# Reshaping an antibody interface against a MoaD/ThiS family protein

The starting design was an antibody Fv that sat with its three heavy-chain CDR loops against a MoaD/ThiS family protein from Thermomonas. All structures and binding changes here came from a computational model's assessment of each interface, and none was measured.

Target sequence: MNITLQLFGRFRDFADAPELHLELPGVTTTAEFRAGFEAWARAHWPDAAIALLQASAIATDTTLLHPRTPLPADGRLALLPPVSGG

Starting design: VH: EVQLVESGGGLVQPGGSLRLSCAASGFDIEIFVMHWVRQAPGKGLEWVASIMPIWDETSYADSVKGRFTISADTSKNTAYLQMNSLRAEDTAVYYCARGKRNYEDDDDGGTVFDYWGQGTLVTVSS VL: DIQMTQSPSSLSASVGDRVTITCRASQSISDYLAWYQQKPGKAPKLLIYSASSLQSGVPSRFSGSRSGTDFTLTISSLQPEDFATYYCQQYRSGTTFGQGTKVEIK

A model of the two together, with the target as the first chain:
Amino acid sequence: MNITLQLFGRFRDFADAPELHLELPGVTTTAEFRAGFEAWARAHWPDAAIALLQASAIATDTTLLHPRTPLPADGRLALLPPVSGG
Amino acid sequence: EVQLVESGGGLVQPGGSLRLSCAASGFDIEIFVMHWVRQAPGKGLEWVASIMPIWDETSYADSVKGRFTISADTSKNTAYLQMNSLRAEDTAVYYCARGKRNYEDDDDGGTVFDYWGQGTLVTVSS
Amino acid sequence: DIQMTQSPSSLSASVGDRVTITCRASQSISDYLAWYQQKPGKAPKLLIYSASSLQSGVPSRFSGSRSGTDFTLTISSLQPEDFATYYCQQYRSGTTFGQGTKVEIK
């Protein structure tokens, strides 16, 4: 499945562009996406980014995605890190 | 379609309390920064408070710290502003606003407000 | 604290005129500047963000520019519906609005 993943906050530090374009075969749910993306991230990003990823939410441009929710048909997702609040 | 509807404004005496509500539709408030911005009669705009509900992160203008509390009930898709110890200078139209999700490279700053409600009037008068 | 000084405080113009409104920041805010339009009795509407980026659905006669700490909103050909008050907002550090510029139809 072709995924366009919008990066926010500290995730911008790990990538050259504000979006990642990924092809993750056999991924249909948000839980499957998270697992596939985490495997990708372990190969491309430092360990600090993995911890951030595990604390982050996956959403569309309007809606929080639950683990068993099917991915949107357009493959457009957002990766939302915790806000540093003090 | 994104909508924000404020309610709870009215006339209140100095030292009184009032609770404003902002009912949202067309998006999940849980994943957006929600704001209150006020406008005194004939005056400009003043940011009041913000919340990012998924992380329970809040911030306040110095003029309202300790008196106002912003909160959210994500099950009702509604943000709130609890206003205590009200003063005459708190008289304003209070707008609920949604923070624009920032996609730009240098986005370490604050936010802009891409959707606004119609506002609710709070009058603090003896 | 970052102060935003808007000028002029008001202006009168005719339909079809080119209108410019200026905001000056008290210190560098990079491109973290937005412009809003507010019509009487209505909430503000976002026009421009990041100094020069046009918000979706906003007519192309609106544009924004930056020179150092000076920011300009331009309406290339004023329309009757552009009668309003305009506010700038810095969002580099917290949020500060300018005092507003009232645009009146001559």

The prefixes H: and L: denote the binder's heavy and light chains, and target residues have no prefix. Numbering runs sequentially along each chain.

In CDR-H1, H:D28 hydrogen-bonded to the backbones of T62 and L64, while H:I31 rested against T63, L64 and L80. In CDR-H2, H:I54 touched L64, H:M52 and H:E57 met V83, and H:W55 covered S56, A57 and P81 through V83. In CDR-H3, H:R101 bonded to the T60 backbone, while H:Y103 lay against Q6 and F8. This was the first baseline, the running best on which variants were built.

## H:F27R and H:Y103T

For this variant, the interface was predicted to bind worse. H:F27 had only grazed T62, whereas H:Y103 had covered Q6 and F8. Threonine offers less surface for that job, but the variant could not be placed reliably, and either substitution may have been responsible.

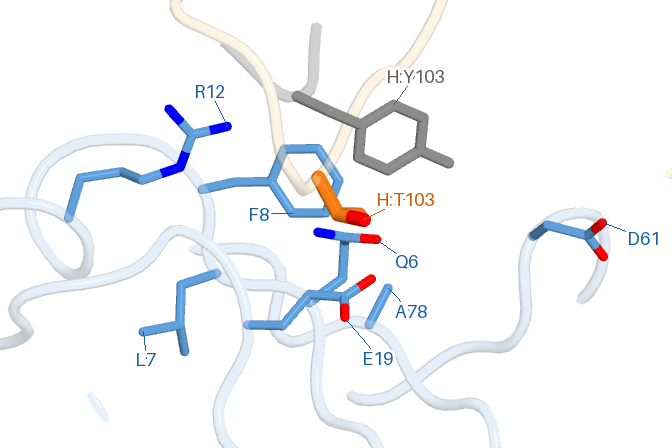
H:Y103T overlaid on the earlier pose near Q6, F8 and R12, with the old side chain gray, the new one orange and target residues blue. These views use one predicted model apiece and draw its polar contacts as dashes; a bond that most other predictions lack is treated as absent in the text.

## H:E57Y

The predicted effect of H:E57Y on binding was unfavorable. Glutamate had leaned against V83, and a rigid ring may have been too bulky there, though no dependable pose emerged to show it.

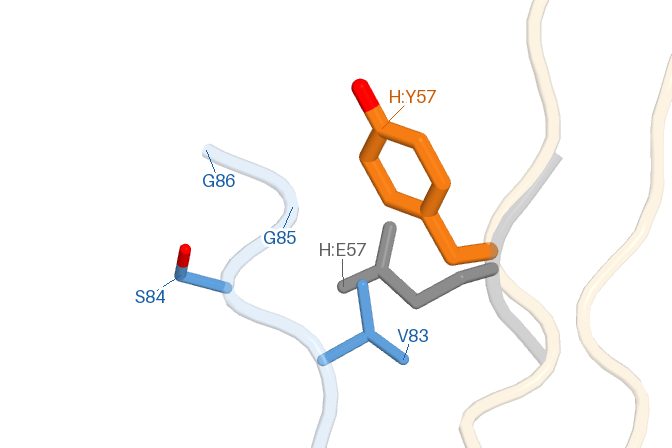
H:E57Y overlaid on the earlier pose beside V83, S84 and G85.

## H:D28N

With H:D28N, predicted affinity fell. Aspartate had touched T63 between its hydrogen bonds to T62 and L64. Asparagine keeps the size and removes the charge, but its placement was uncertain, leaving the cause unresolved.

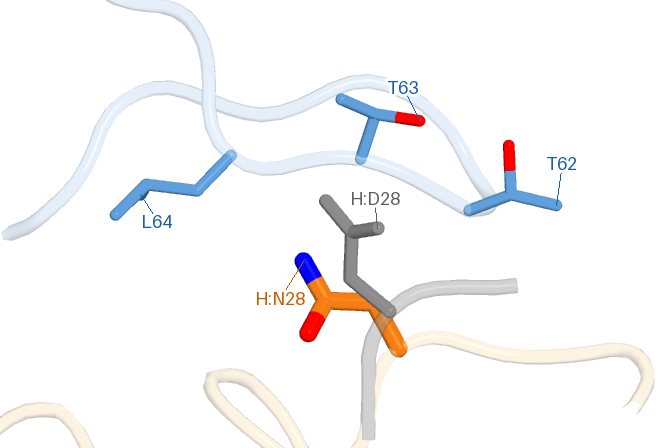
H:D28N beside T62, T63 and L64.

## H:F27Y

The H:F27Y variant was predicted to bind better and became the baseline. Tyrosine, which adds only a hydroxyl, settled against T62 where phenylalanine had scarcely reached it. That fuller contact plausibly outweighed the loss of packing between H:R101 and D61.

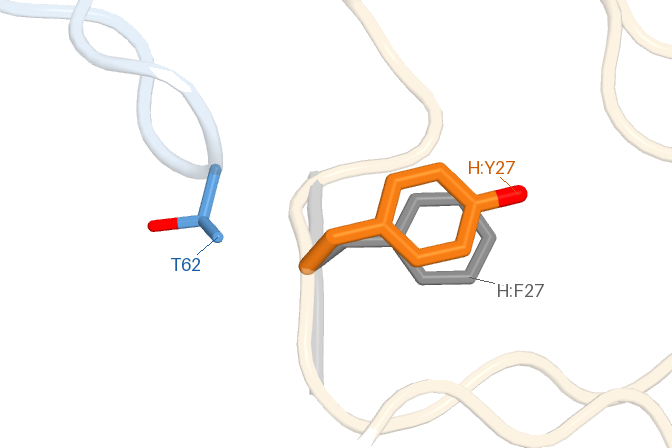
H:F27Y beside T62.

## H:R101K and H:N102D

The computed effect of this pair was strongly unfavorable, and no clear pose remained. H:R101 had lain against F8 and L80 while bonding to the T60 backbone, whereas H:N102 had only brushed F8 and G9. Lysine keeps the charge but lacks arginine's flat, branched hydrogen-bonding group. That may have mattered, as might adding aspartate to an already acidic loop.

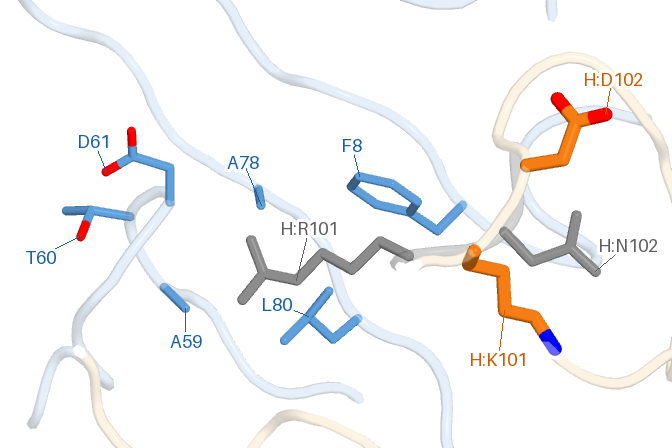
H:R101K and H:N102D overlaid on the earlier pose near F8, T60, D61 and L80.

## H:Y27I and H:D107N

With these substitutions, modelled affinity fell. Isoleucine still met T62, while H:N107 lost aspartate's faint contact with G9 and R10. Elsewhere, H:F32 gained contact with T62, and H:D105 no longer sat near the like-charged D13. These changes do not readily explain the decline.

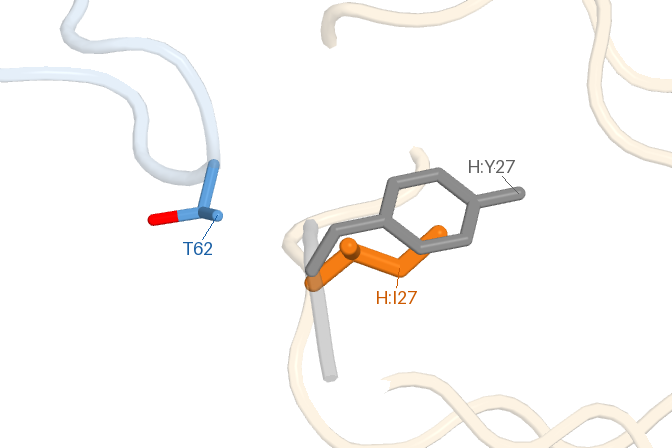
H:Y27I beside T62.

## H:Y103L and H:D108Y

This variant was predicted to bind far better, and both substitutions were carried forward. H:L103 kept the contacts with Q6 and F8 and its backbone hydrogen bond to R12, and also reached P18 and E19. H:D108 had lacked a consistent partner, but tyrosine nestled against F8, L80, P81 and V83 and bonded to the P81 backbone.

An aromatic ring with a polar tip suits such a nonpolar patch with exposed backbone. Nearby, H:D106 gained contacts with F8 and R12 and a bond to the G9 backbone, while H:D105 left the vicinity of D13. Neither substitution was tested alone, so the credit belongs to the pair.

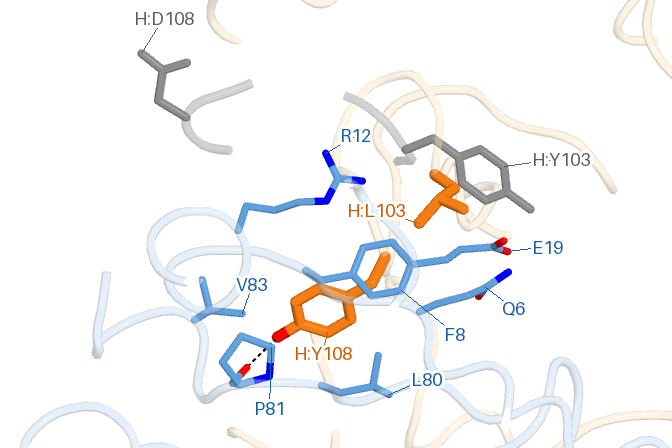
H:Y103L and H:D108Y near Q6, F8, L80, P81 and V83, with the old binder overlaid on the new pose.

## H:R101K and H:D106F

The predicted effect here was strongly unfavorable. H:R101 and H:D106 had both touched F8 while bonding to target backbone, at T60 and G9 respectively. Lysine changes the geometry of the first link, and phenylalanine's side chain cannot make the second. Without a trustworthy pose, disruption of these links remained an inference.

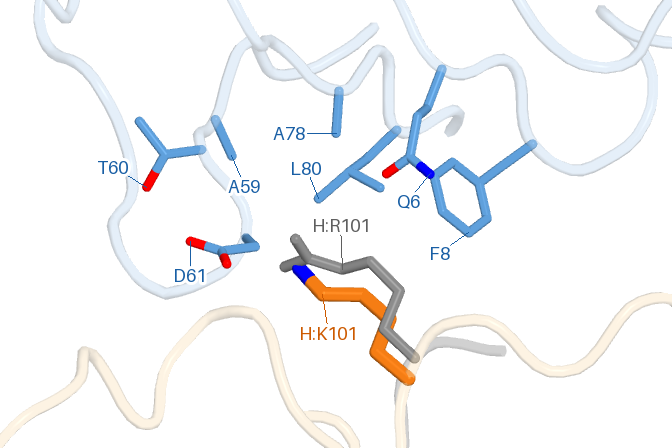
H:R101K near F8, T60, D61 and L80.

## H:N102R

With H:N102R, expected affinity fell sharply. Both side chains merely skimmed F8, but contacts disappeared between H:I31 and A59, H:W55 and V83, and H:D106 and F8. The larger, charged residue may have shifted how all three loops sat.

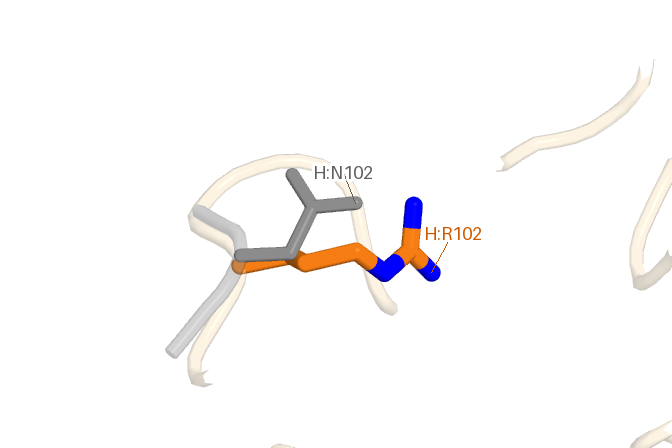
H:N102R, with no target residue close enough to draw.

## H:E30D and H:F32W

For this variant, the modelled interface bound worse. The shorter H:D30 largely withdrew from L64, while H:W32 kept phenylalanine's contact with D61 and added a hydrogen bond to its backbone. However, H:D28 lost its packing with T63, H:W55 with V83, and H:D106 with F8. The new bond apparently could not compensate.

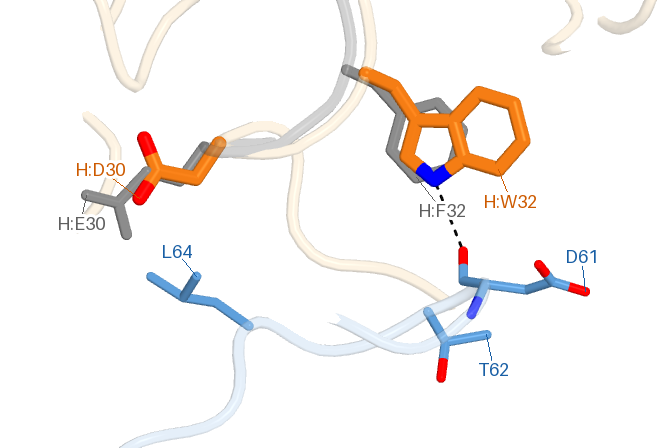
H:F32W and H:E30D beside D61, T62 and L64.

## H:D28Y and H:I31V

The computed effect of these substitutions was strongly unfavorable, and the binder's placement became uncertain. H:D28 had followed T62 through L64, while H:I31 had fitted among A59, T63, L64 and L80. Tyrosine might have crowded the first site, or valine underfilled the second.

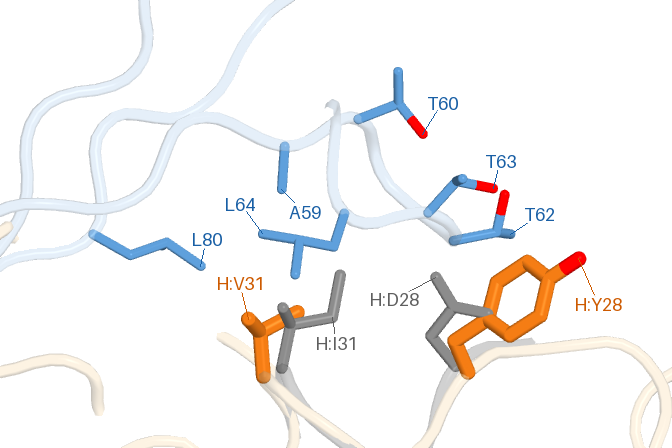
H:I31V and H:D28Y overlaid on the earlier pose near A59, T62, T63, L64 and L80.

## H:I54V and H:R101L

With this pair, predicted affinity dropped steeply, leaving no reliable pose. Valine shortened the side chain that had touched L64. Leucine could in principle replace arginine's nonpolar contact with F8 and L80, but its side chain cannot bond to T60. Either loss could have contributed.

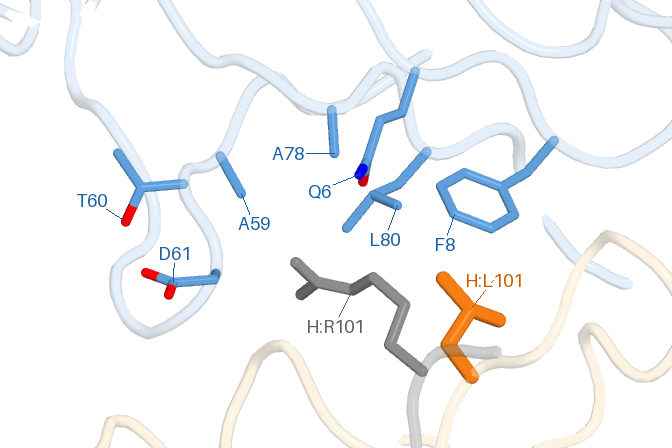
H:R101L overlaid on the earlier pose near F8, T60 and L80.

## H:L103G and H:Y108F

This variant was predicted to bind far worse, and its contacts could not be resolved. Glycine removed the side chain that had spanned Q6, F8, P18 and E19, and probably loosened the loop. Phenylalanine removed the hydroxyl available for bonding to P81, though the cost of that loss alone was unknown.

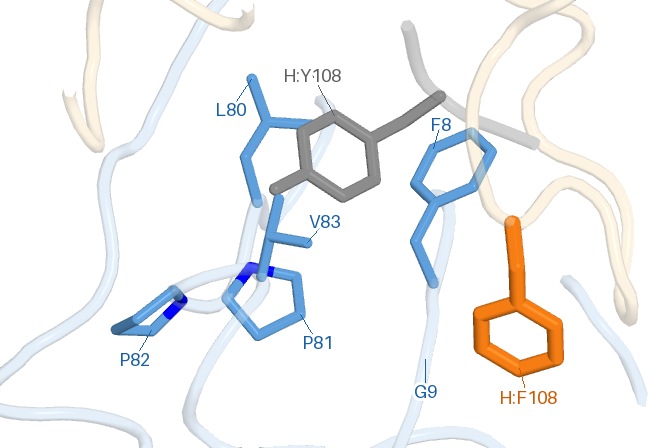
H:Y108F overlaid on the earlier pose near F8, L80, P81 and V83.

## H:Y27W and H:Y108W

The modelled effect of the two tryptophans was strongly unfavorable. Both kept their tyrosine's contacts, including the bond from position 108 to P81. Yet H:F32 lost D61, and H:W55 lost A57 and V83, suggesting that one or both larger rings fitted at their neighbors' expense.

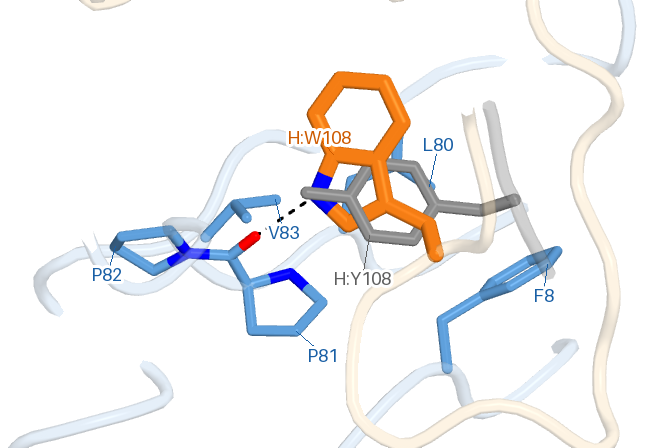
H:Y108W near F8, L80, P81 and V83.

## H:D107L

With H:D107L, computed affinity fell sharply, and no convincing pose was found. Aspartate had made only glancing contact with F8, so direct contacts do not explain the result. A polar residue here may help maintain the loop's shape.

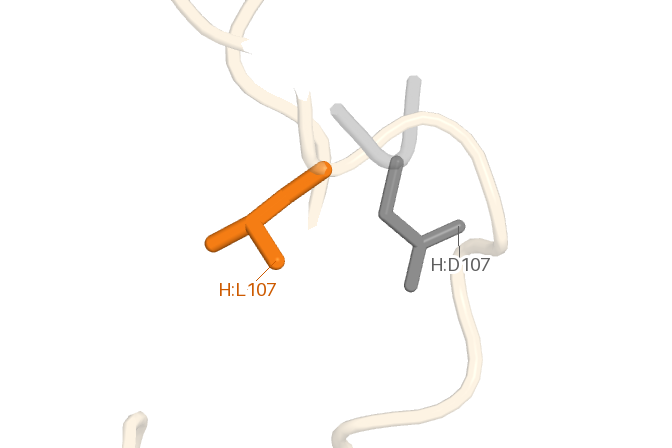
H:D107L overlaid on the earlier pose, with no target residue close enough to draw.

## H:L103D

The H:L103D variant was predicted to bind far worse. Leucine's broad packing and backbone bond to R12 gave way to a faint touch on Q6. H:D105 now bonded to R12, H:D106 lost F8 and changed its link to G9, and H:E30 lost L64. A short carboxylate probably suited neither the nonpolar F8 and P18 nor the acidic E19.

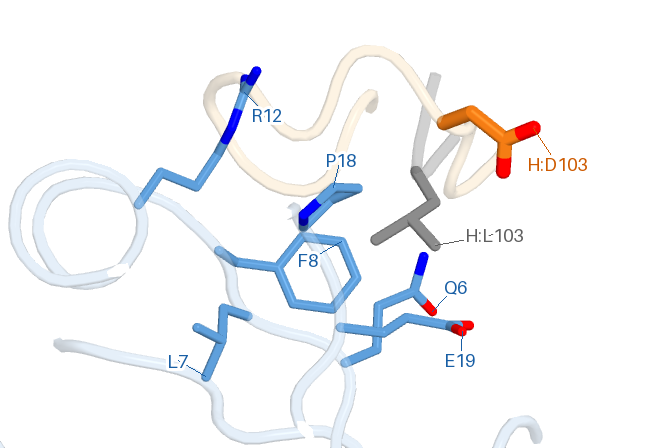
H:L103D near Q6, F8, R12, P18 and E19.

## H:D28S and H:R101N

The predicted effect of this pair was strongly unfavorable. Both substitutions shortened residues that had bonded to target backbone, H:D28 at T62 and L64 and H:R101 at T60. Insufficient reach was a plausible cause, but the pose was too uncertain to confirm it.

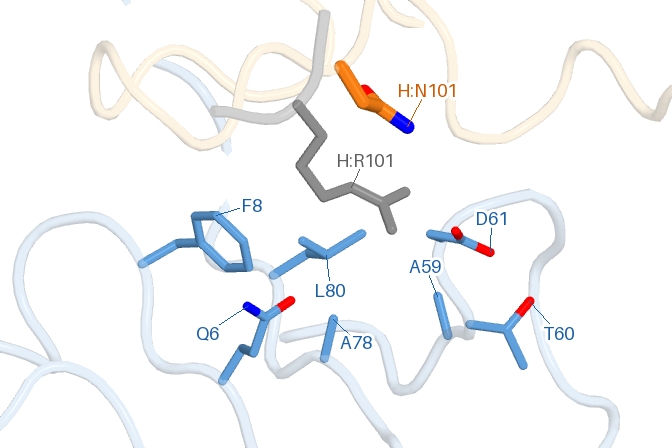
H:R101N near F8, T60, D61 and L80.

## H:D28Q and H:I54L

With these substitutions, predicted affinity rose, and both were kept. H:Q28 preserved aspartate's contacts from T62 through L64, and H:L54 still met L64. Elsewhere, H:I31 traded L80 for T62, H:M52 regained V83, and H:E57 bonded to the G85 backbone. The benefit may have come from a subtle reseating, which could not be assigned to either substitution.

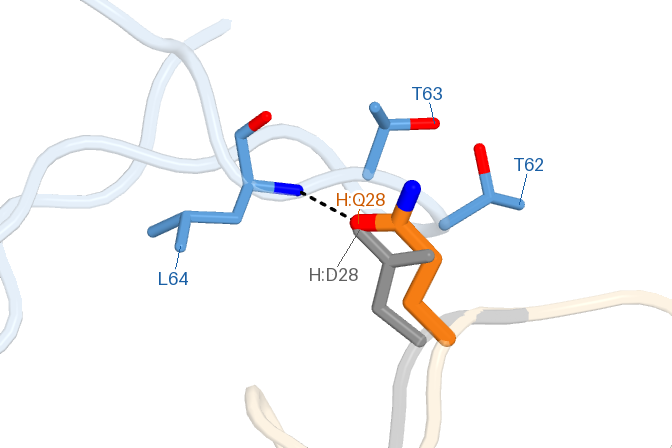
H:D28Q beside T62, T63 and L64.

## The final design

That last variant was the best overall, carrying H:F27Y, H:D28Q, H:I54L, H:Y103L and H:D108Y. It had a confidently modelled interface and was predicted to bind far better than the start.

Final design: VH: EVQLVESGGGLVQPGGSLRLSCAASGYQIEIFVMHWVRQAPGKGLEWVASIMPLWDETSYADSVKGRFTISADTSKNTAYLQMNSLRAEDTAVYYCARGKRNLEDDDYGGTVFDYWGQGTLVTVSS VL: DIQMTQSPSSLSASVGDRVTITCRASQSISDYLAWYQQKPGKAPKLLIYSASSLQSGVPSRFSGSRSGTDFTLTISSLQPEDFATYYCQQYRSGTTFGQGTKVEIK

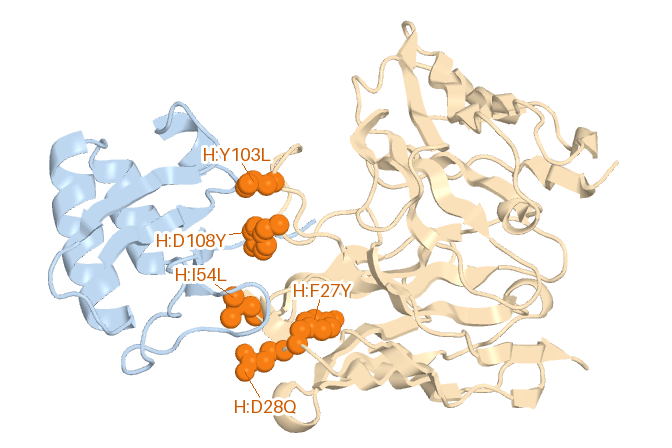
The final complex, with the target pale blue, the binder pale orange and side chains that differ from the start as orange spheres.

## What this target wants from a binder

The predictions favored well-fitted hydrophobic side chains around F8: leucine at H:103, reaching toward P18, together with tyrosine at H:108, covering L80, P81 and V83. H:W55 covered the adjoining surface, while the aliphatic H:I31 and H:L54 met L64.

They also favored designs that hydrogen-bonded to exposed target backbone, through H:R101 at T60, H:D106 at G9, and H:W55 and H:Y108 at P81. Along T62 through L64, the preferred design used tyrosine at H:27 and glutamine at H:28. A negative charge at H:28 was therefore dispensable, at least alongside H:L54, even though asparagine had fared worse.

The predictions argued against aspartate at H:103, tyrosine at H:57, and enlarging both H:Y27 and H:Y108 to tryptophan. Every variant replacing H:R101 fared far worse, although each carried a second substitution. Even H:N102 and H:D107, which hardly met the target, were costly to replace with arginine and leucine respectively, so a residue with little contact should not be assumed free to change.